# Nanobody variants against a bacterial DUF433 domain-containing protein

Target, a bacterial DUF433 domain-containing protein: MSTASTTSTTYEHVQIDTQGTPIIAGTTMKIVELVMAQMAHGWSPEELHFQHPYLTLGQIHSALAYYWDHKEELDADIERRWQYAEETRRKAGASPLAAKLRSQGLLS

Starting nanobody, numbered sequentially along the chain: EVQLVESGGGLVQPGRSLTLSCAASGFTFGGYSLGWYRQAPGKQRELVAAINDIFNRVADSVKGRFTISRDNAKNSIYLQMNSLRPEDTALYYCAAHYGEEFDEYWGQGTQVTVSS

A model of the two together, with the target as the first chain:
């Protein structure tokens, strides 16, 4: 989304997007999304690469390093994002159809 | 094929305990937030507890009485319900949600009835 206007970090492949979210530079991939996928499956960086062939191993390793160096902040952000998603689902009335339409922008 | 199957519901007396189980197949737990929801007759479905690789949470209404846990080897999550009250009577569902907005999977539910 906002890859054109980002803030650099000391990690070559990590930038901060316009919403303050750490992303892999040049992509829309959030660091926390990649880390959660790794934790979910117990994947090595090589397996992460297989599942995300559009990323390089350099990008993947940089993202993982960034996460562990900022773990407390990013874990808190993951929980805040989960809470927002749960509140959104609750407002949709717990209907799978309504939740799906809302996620696609077809319901306000 | 993704499936979530709940078990462990039943009729119990107030003050007793019950453990619900949810067995998942067709995916591994990672990237998903897994949770227990409940719906009493005439009420909206509400979140009871949730767990992922980073944190777990229980709803304020059951805090101190209910505990959620996960067993990755058995691909299952559990809800330990202690000090059960009649207001805990509901159909309890297991659900899995990937990311913020994507895939949702729901079980069929298991009934918990708390009465004298």
């Amino acid at each position: 989304m906002s890859t054109a206007s980002t803030t650099s970090t000391t990690y070559e492949h990590v930038q901060i997007d316009t919403q303050g979210t750490p992303i892999i530079a040049g992509t829309t991939m959030k660091i926390v999304e990649l880390v959660m996928a790794q934790m979910a499956h117990g994947w090595s960086p090589e397996e992460l690469h297989f599942q995300h062939p559009y990323l390089t191993l350099g990008q993947i390793h940089s993202a993982l390093a960034y996460y562990w160096d900022h773990k407390e902040e990013l874990d808190a952000d993951i929980e805040r994002r989960w809470q927002y998603a749960e509140e959104t689902r609750r407002k949709a009335g717990a209907s799978p159809l309504a939740a799906k339409l809302r996620s696609q922008g077809l319901l306000s | 094929e993704v499936q979530l199957v709940e078990s462990g519901g039943g009729l119990v007396q107030p003050g007793r305990s019950l453990t619900l189980s949810c067995a998942a197949s067709g995916f591994t737990f990672g990237g998903y937030s897994l949770g227990w929801y409940r719906q009493a007759p005439g009420k909206q479905r509400e979140l009871v507890a949730a767990i992922n690789d980073i944190f777990n949470r229980v709803a304020d209404s059951v805090k101190g009485r209910f505990t959620i846990s996960r067993d990755n080897a058995k691909n299952s999550i559990y809800l330990q319900m202690n000090s059960l009250r009649p207001e805990d009577t509901a159909l309890y569902y297991c659900a899995a949600h990937y990311g913020e907005e994507f895939d949702e999977y729901w079980g069929q539910g298991t009934q918990v009835t708390v009465s004298s």

All structures and effects on binding described here come from computation, and none from experiment.

## 1. G30R and R57K

The starting nanobody is the first template. Its Gly30, in CDR1, grazes target Met36 and Ala40, while Arg57, in CDR2, forms a salt bridge with target Glu79 and rests on Trp82. With both swaps, predicted affinity falls. The variant cannot be placed reliably on the target, and neither swap can be blamed alone.

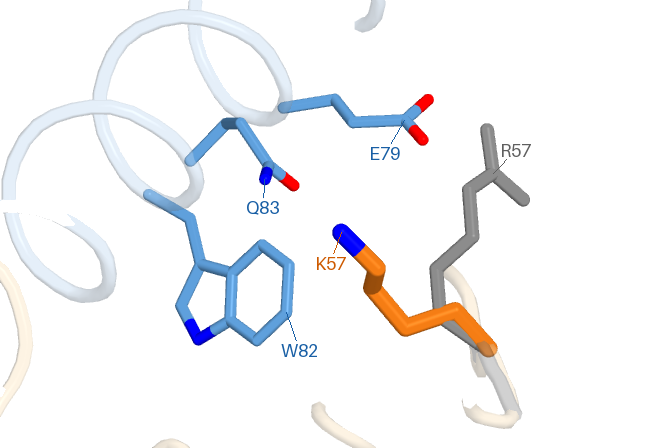
R57K laid onto the template's pose near target Glu79, Trp82 and Gln83, with the old side chain gray, the new one orange and target residues blue. The close-ups each come from a single predicted structure, whose polar contacts are dashed; the description keeps to bonds found in a majority of the models.

## 2. T28I and E104Y

Thr28 in CDR1 hydrogen-bonds to target His41, and Glu104 in CDR3 lightly contacts target Arg89. The modelled interaction gets weaker. No dependable pose emerges, and although isoleucine lacks threonine's hydrogen-bonding hydroxyl, the tyrosine could equally be responsible.

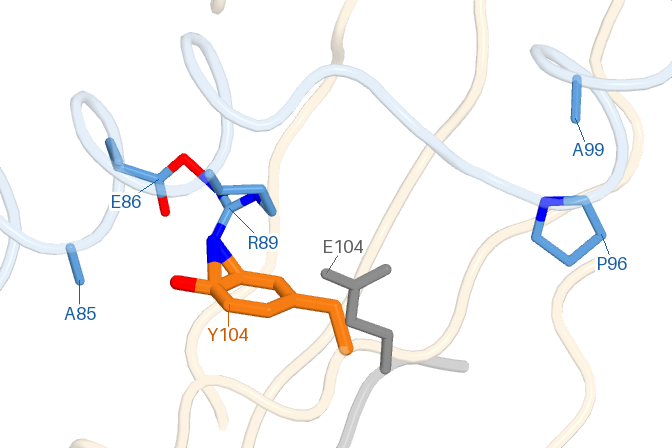
E104Y with target Ala85, Glu86 and Arg89.

## 3. E104P

This swap changes only binder Glu104, at the edge of target Arg89. The result is a predicted loss. The pose is uncertain, so contacts offer no explanation, but proline may restrict the CDR3 backbone unfavorably.

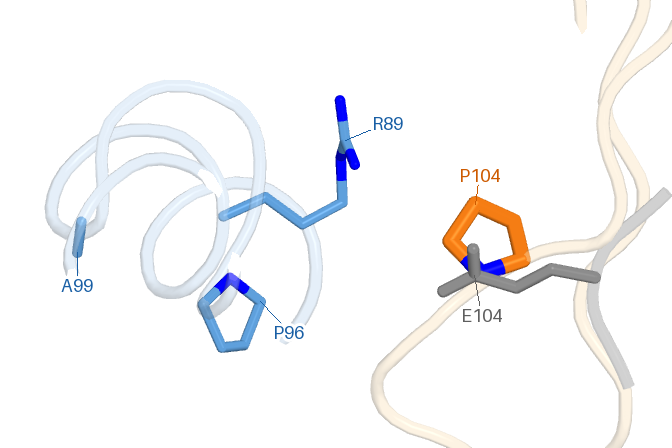
E104P with target Arg89, Pro96 and Ala99.

## 4. R57N

Binder Arg57, which pairs with target Glu79 and lies against Trp82, becomes asparagine. Predicted affinity falls, and no reliable placement is found. A short, neutral side chain cannot form the salt bridge and probably covers less of the tryptophan. Lysine, in variant 1, keeps the charge but also lacks arginine's flat guanidinium group.

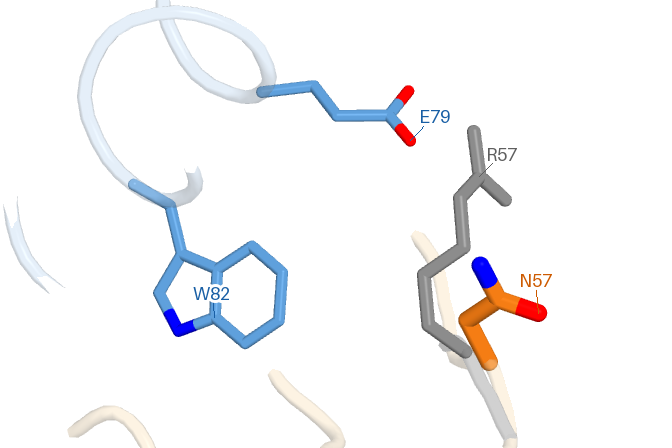
R57N laid onto the template's pose beside target Glu79 and Trp82.

## 5. T28M and G99F

Binder Thr28 hydrogen-bonds to target His41, while Gly99 in CDR3 has no consistent partner. The modelled interface improves greatly, and this variant becomes the template.

Met28 lies against target His41, and Phe99 settles among target Lys30, Val32, Met36 and Ile78. As the pose shifts, binder Asp53 reaches target Met36, Tyr98 hydrogen-bonds to target Glu33, and the Glu101 backbone bonds to target Arg89. Covering a largely nonpolar patch with an aromatic ring is a plausible source of the gain, though the two swaps are not separated here.

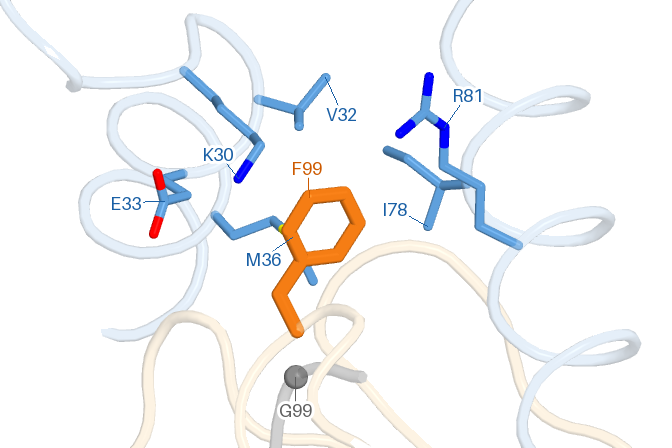
G99F among target Lys30, Val32, Glu33, Met36, Ile78 and Arg81.

## 6. D53N

Asp53 in CDR2 sits against target Met36 and Met39. Swapping its acid for an amide brings a predicted loss. Asn53 hydrogen-bonds to the backbone of target Met36 and touches Met39 and Ala40, but the backbone of binder Phe29 loses its bond to target His41. That disturbance of CDR1 may outweigh the new contacts.

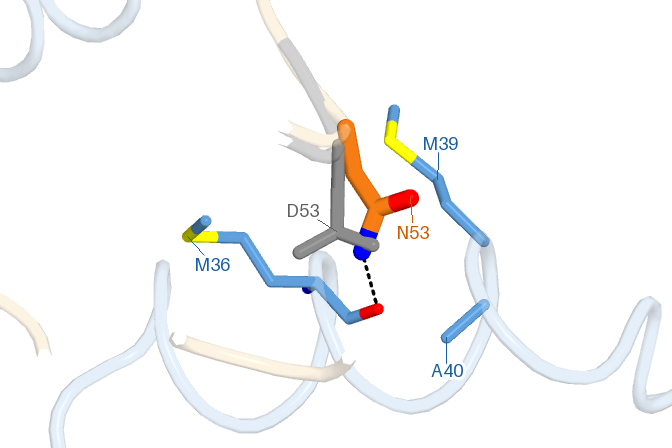
D53N beside target Met36, Met39 and Ala40.

## 7. D53L

Leucine replaces the same binder aspartate, next to target Met36 and Met39. The modelled interface deteriorates. Leu53 contacts target Met39 and Ala40, and the bond from binder Phe29 to target His41 again disappears. Since polar and nonpolar replacements share this effect, fit may matter more than polarity here.

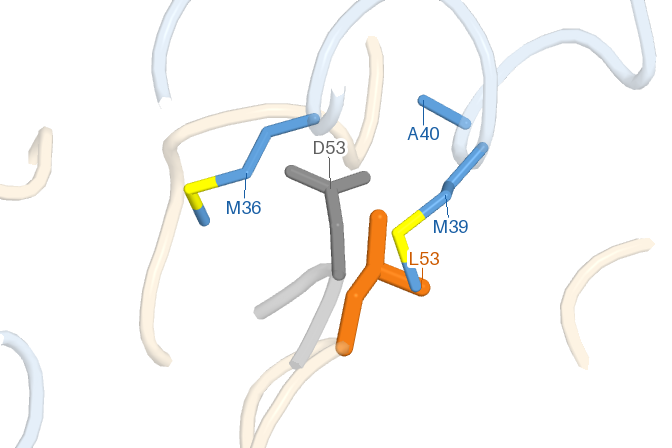
D53L beside target Met36, Met39 and Ala40.

## 8. F29Y and G31A

In CDR1, Phe29 bonds through its backbone to target His41, and Gly31 brushes target Met36. Predicted affinity falls sharply.

Tyr29 leans on target His41 and Trp43, while Ala31 remains a marginal contact. The pose moves, bringing binder Tyr32 and Ser33 onto target Trp82, but binder Met28, Asp53 and Tyr98 lose their respective contacts with target His41, Met36 and Glu33. Added bulk from either swap may push the nanobody into a poorer orientation.

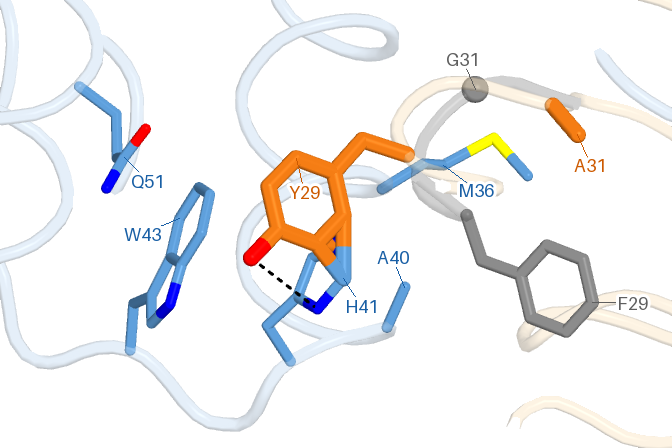
F29Y and G31A with target Met36, Ala40, His41, Trp43 and Gln51.

## 9. F29I

Binder Phe29, whose backbone bonds to target His41, changes on its own. The modelled interaction gets weaker. Ile29 has no lasting target contact, and hydrogen bonds vanish between binder Tyr98 and target Glu33 and between the binder's Phe102 backbone and target Arg89. These distant effects suggest that phenylalanine helps hold the loops in shape.

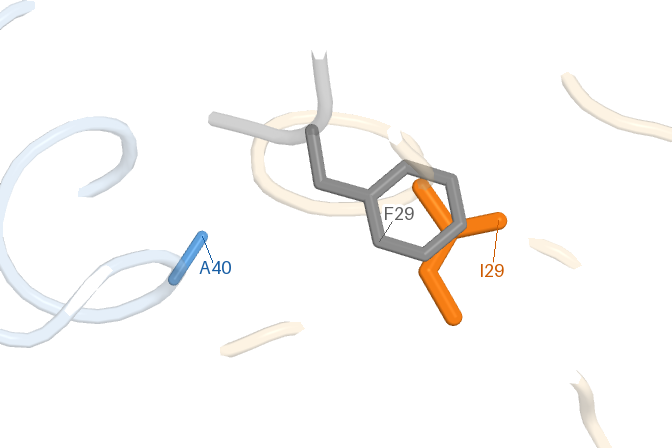
F29I near target Ala40.

## 10. Y98E

Tyr98 in CDR3 hydrogen-bonds to target Glu33. Putting glutamate there causes a large predicted loss. Glu98 finds no stable partner and the pose shifts. Binder Phe99 leaves target Val32, and the backbones of binder Phe29 and Glu101 release target His41 and Arg89. The likely cause is that a hydrogen-bond donor has given way to a charge that Glu33 repels.

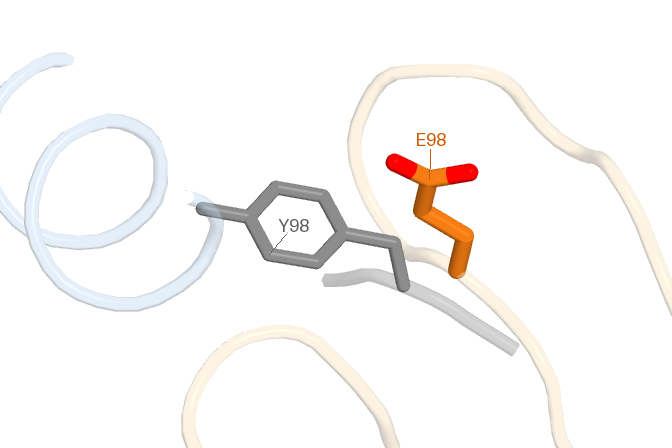
Y98E with the old binder laid onto the new pose and no target residue near enough to draw.

## 11. D53G and E104Q

Binder Asp53 touches target Met36 and Met39. Binder Glu104 now lies against target Arg89 and forms a salt bridge with it, but is also near the like charge of target Glu86. Predicted affinity rises, and both swaps enter the template.

Gly53 only skims the target, and Gln104 stays against Arg89. Binder Met28 reaches target Trp43, framework Arg70 bonds to the backbone of target Ala40, and binder Gly30 takes over from Phe29 in bonding to target His41. Glycine may let this side of the nanobody settle closer, and glutamine may relieve repulsion, but their shares are unknown.

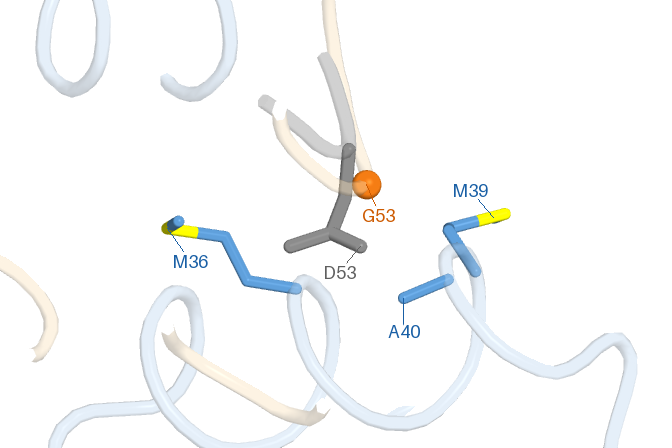
D53G beside target Met36, Met39 and Ala40.

## 12. F55G and Y98G

Phe55 in CDR2 covers target Ile78, Glu79 and Trp82, while binder Tyr98 both touches and hydrogen-bonds to target Glu33. Without these side chains, the modelled interface deteriorates severely. No trustworthy pose remains. Losing the rings probably removes packing surface and loosens both loops, though the cost cannot be divided between them.

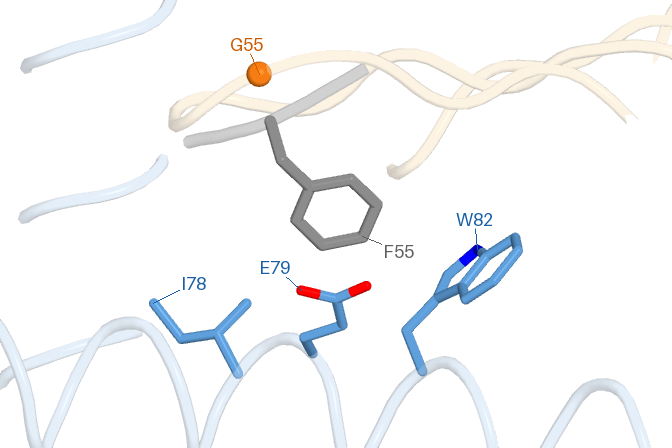
F55G laid onto the template's pose with target Ile78, Glu79 and Trp82.

## 13. F99K

In the template, Phe99 nestles against target Lys30, Val32, Glu33 and Met36. Lysine makes the modelled interaction much weaker. Its placement is uncertain, but a flexible, charged chain is presumably a poor substitute for a ring on valine and methionine, especially beside the target's own lysine.

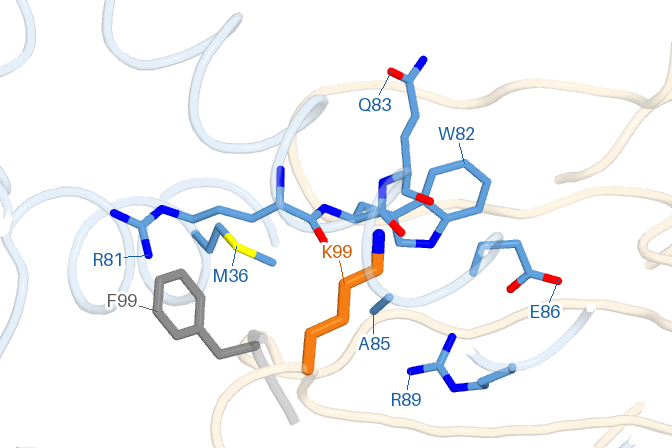
F99K laid onto the template's pose, with target residues including Met36, Arg81, Trp82 and Glu86.

## 14. F99R

Arginine replaces binder Phe99 on the same patch around target Val32 and Met36. Predicted affinity falls steeply, and the pose cannot be assigned with confidence. Neither positive side chain appears to profit from nearby target Glu33, which suggests that this site rewards nonpolar packing.

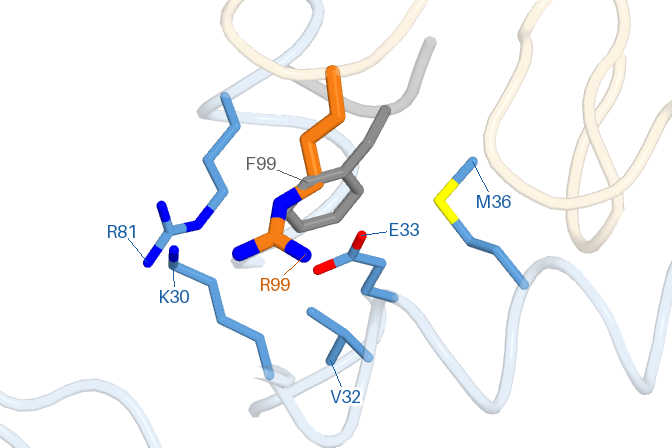
F99R laid onto the template's pose with target Lys30, Val32, Glu33, Met36 and Arg81.

## 15. G30S and Q104P

The backbone of binder Gly30 bonds to target His41, and binder Gln104 rests on target Arg89. Together the swaps produce a large predicted loss.

Ser30 and Pro104 keep those partners, and binder Phe102 gains contact with target Tyr84. However, binder Met28 leaves His41, and the hydrogen bonds from binder Arg70 to target Ala40 and from the Phe102 backbone to target Arg89 are lost. Proline may distort CDR3, consistent with variant 3, though serine could contribute.

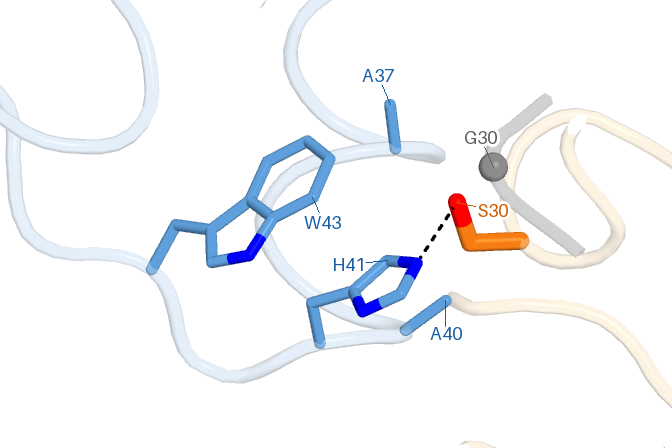
G30S with target Ala37, Ala40, His41 and Trp43.

## 16. G53S and Q104P

Binder Gly53 lightly contacts target Met36, Met39 and Ala40, and Gln104 lies on target Arg89. The modelled interaction gets far weaker.

Ser53 presses on target Met36 and bonds to its backbone, while Pro104 stays on Arg89. Binder Gly30 loses its bond to target His41, and Arg70 leaves target Ala40. This resembles the disturbance seen with asparagine and leucine at position 53, but the accompanying proline prevents a firm verdict on serine.

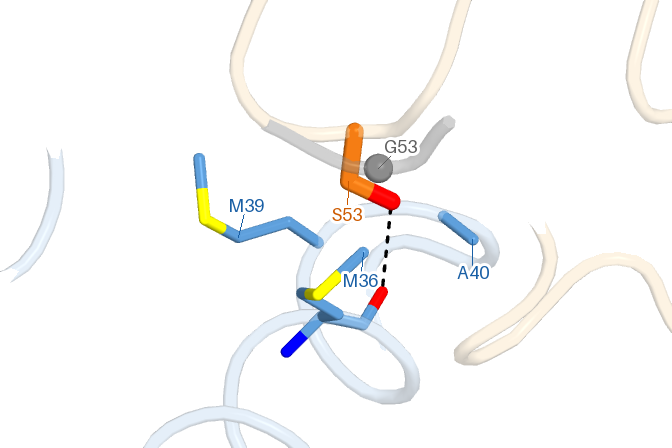
G53S beside target Met36, Met39 and Ala40.

## 17. S33T

Ser33 in CDR1 makes glancing contact with target Met36 and Trp82. Threonine gives a predicted gain and is carried into the template. Thr33 touches those residues just as lightly, so its own contacts do not explain the result. Elsewhere, binder Ile54 reaches target Val35, and binder Glu100 replaces Phe55 against target Ile78. The extra methyl group may adjust how the neighboring loops sit.

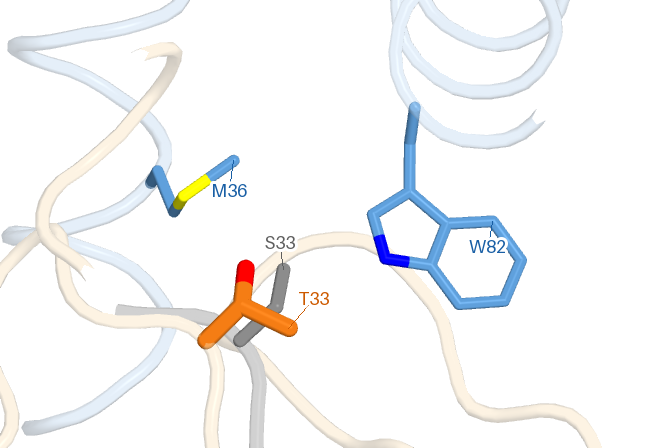
S33T with target Met36 and Trp82.

## 18. T33I and Q104K

Binder Thr33 grazes target Met36 and Trp82, and Gln104 contacts target Arg89. With this pair of swaps, predicted affinity falls.

Ile33 packs against Trp82, and Lys104 forms a salt bridge with target Glu86 but sits near the positive Arg89. The pose shifts, and despite some added contacts, binder Met28 leaves target His41 and Trp43, and Gly30 loses its backbone bond. Excess bulk at position 33, repulsion at position 104, or both could be responsible.

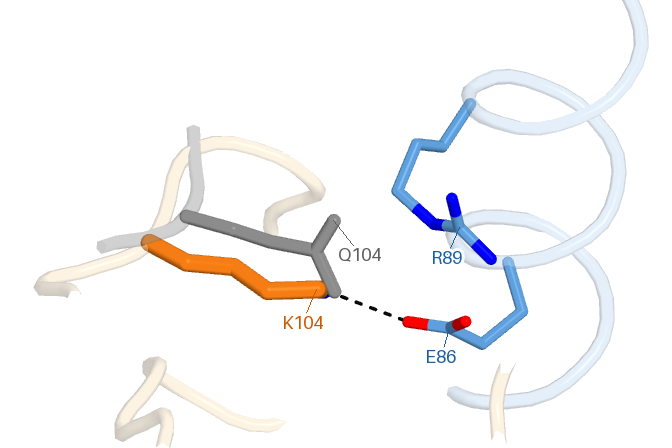
Q104K with target Glu86 and Arg89.

## The best design and what the target wants

Variant 17 ranks highest, with predicted affinity far above that of the start and a confidently modelled interface. It carries T28M, S33T, D53G, G99F and E104Q.

Its sequence: EVQLVESGGGLVQPGRSLTLSCAASGFMFGGYTLGWYRQAPGKQRELVAAINGIFNRVADSVKGRFTISRDNAKNSIYLQMNSLRPEDTALYYCAAHYFEEFDQYWGQGTQVTVSS

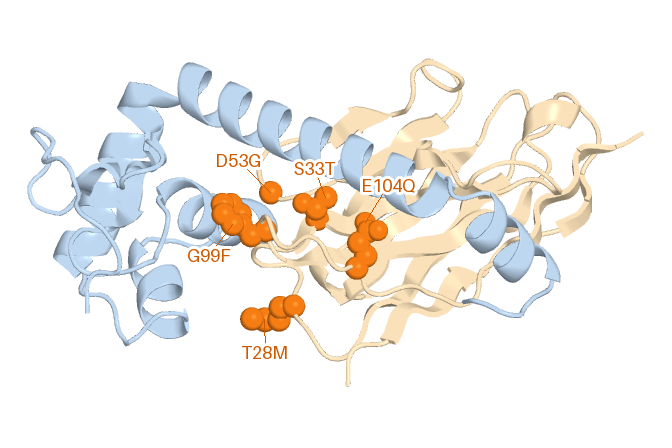
The whole final complex, with the target pale blue, the binder pale orange and side chains that differ from the start as orange spheres.

The predictions favor aromatic side chains on the target's helices. In CDR3, Phe99 covers the patch around target Val32, Met36 and Ile78, and Tyr98 hydrogen-bonds to target Glu33. Binder Leu47, Ala50, Phe55 and Arg57 surround target Trp82, with the arginine also pairing with target Glu79, while binder Ile54 adds nonpolar packing on target Val35, Met36 and Tyr67.

On one flank, binder Met28 lies on target His41 and Trp43, the Gly30 backbone bonds to His41, and framework Arg70 and Asn72 bond to the backbone of target Ala40. On the other, the backbones of binder Glu101 and Phe102 hold target Arg89, Glu100 pairs with target Arg81, and Tyr37 bonds to target Glu86. The preferred supporting residues on the binder are phenylalanine at 29 and threonine at 33, along with glycine at 53 and neutral glutamine at 104, which are introduced only as a pair.

The predictions disfavor an acid at binder position 98, a positive charge at 99, asparagine at 57, asparagine or leucine at 53, and proline at 104. A new local contact tends not to raise predicted affinity when it comes at the expense of the nanobody's hold on target His41 or Arg89.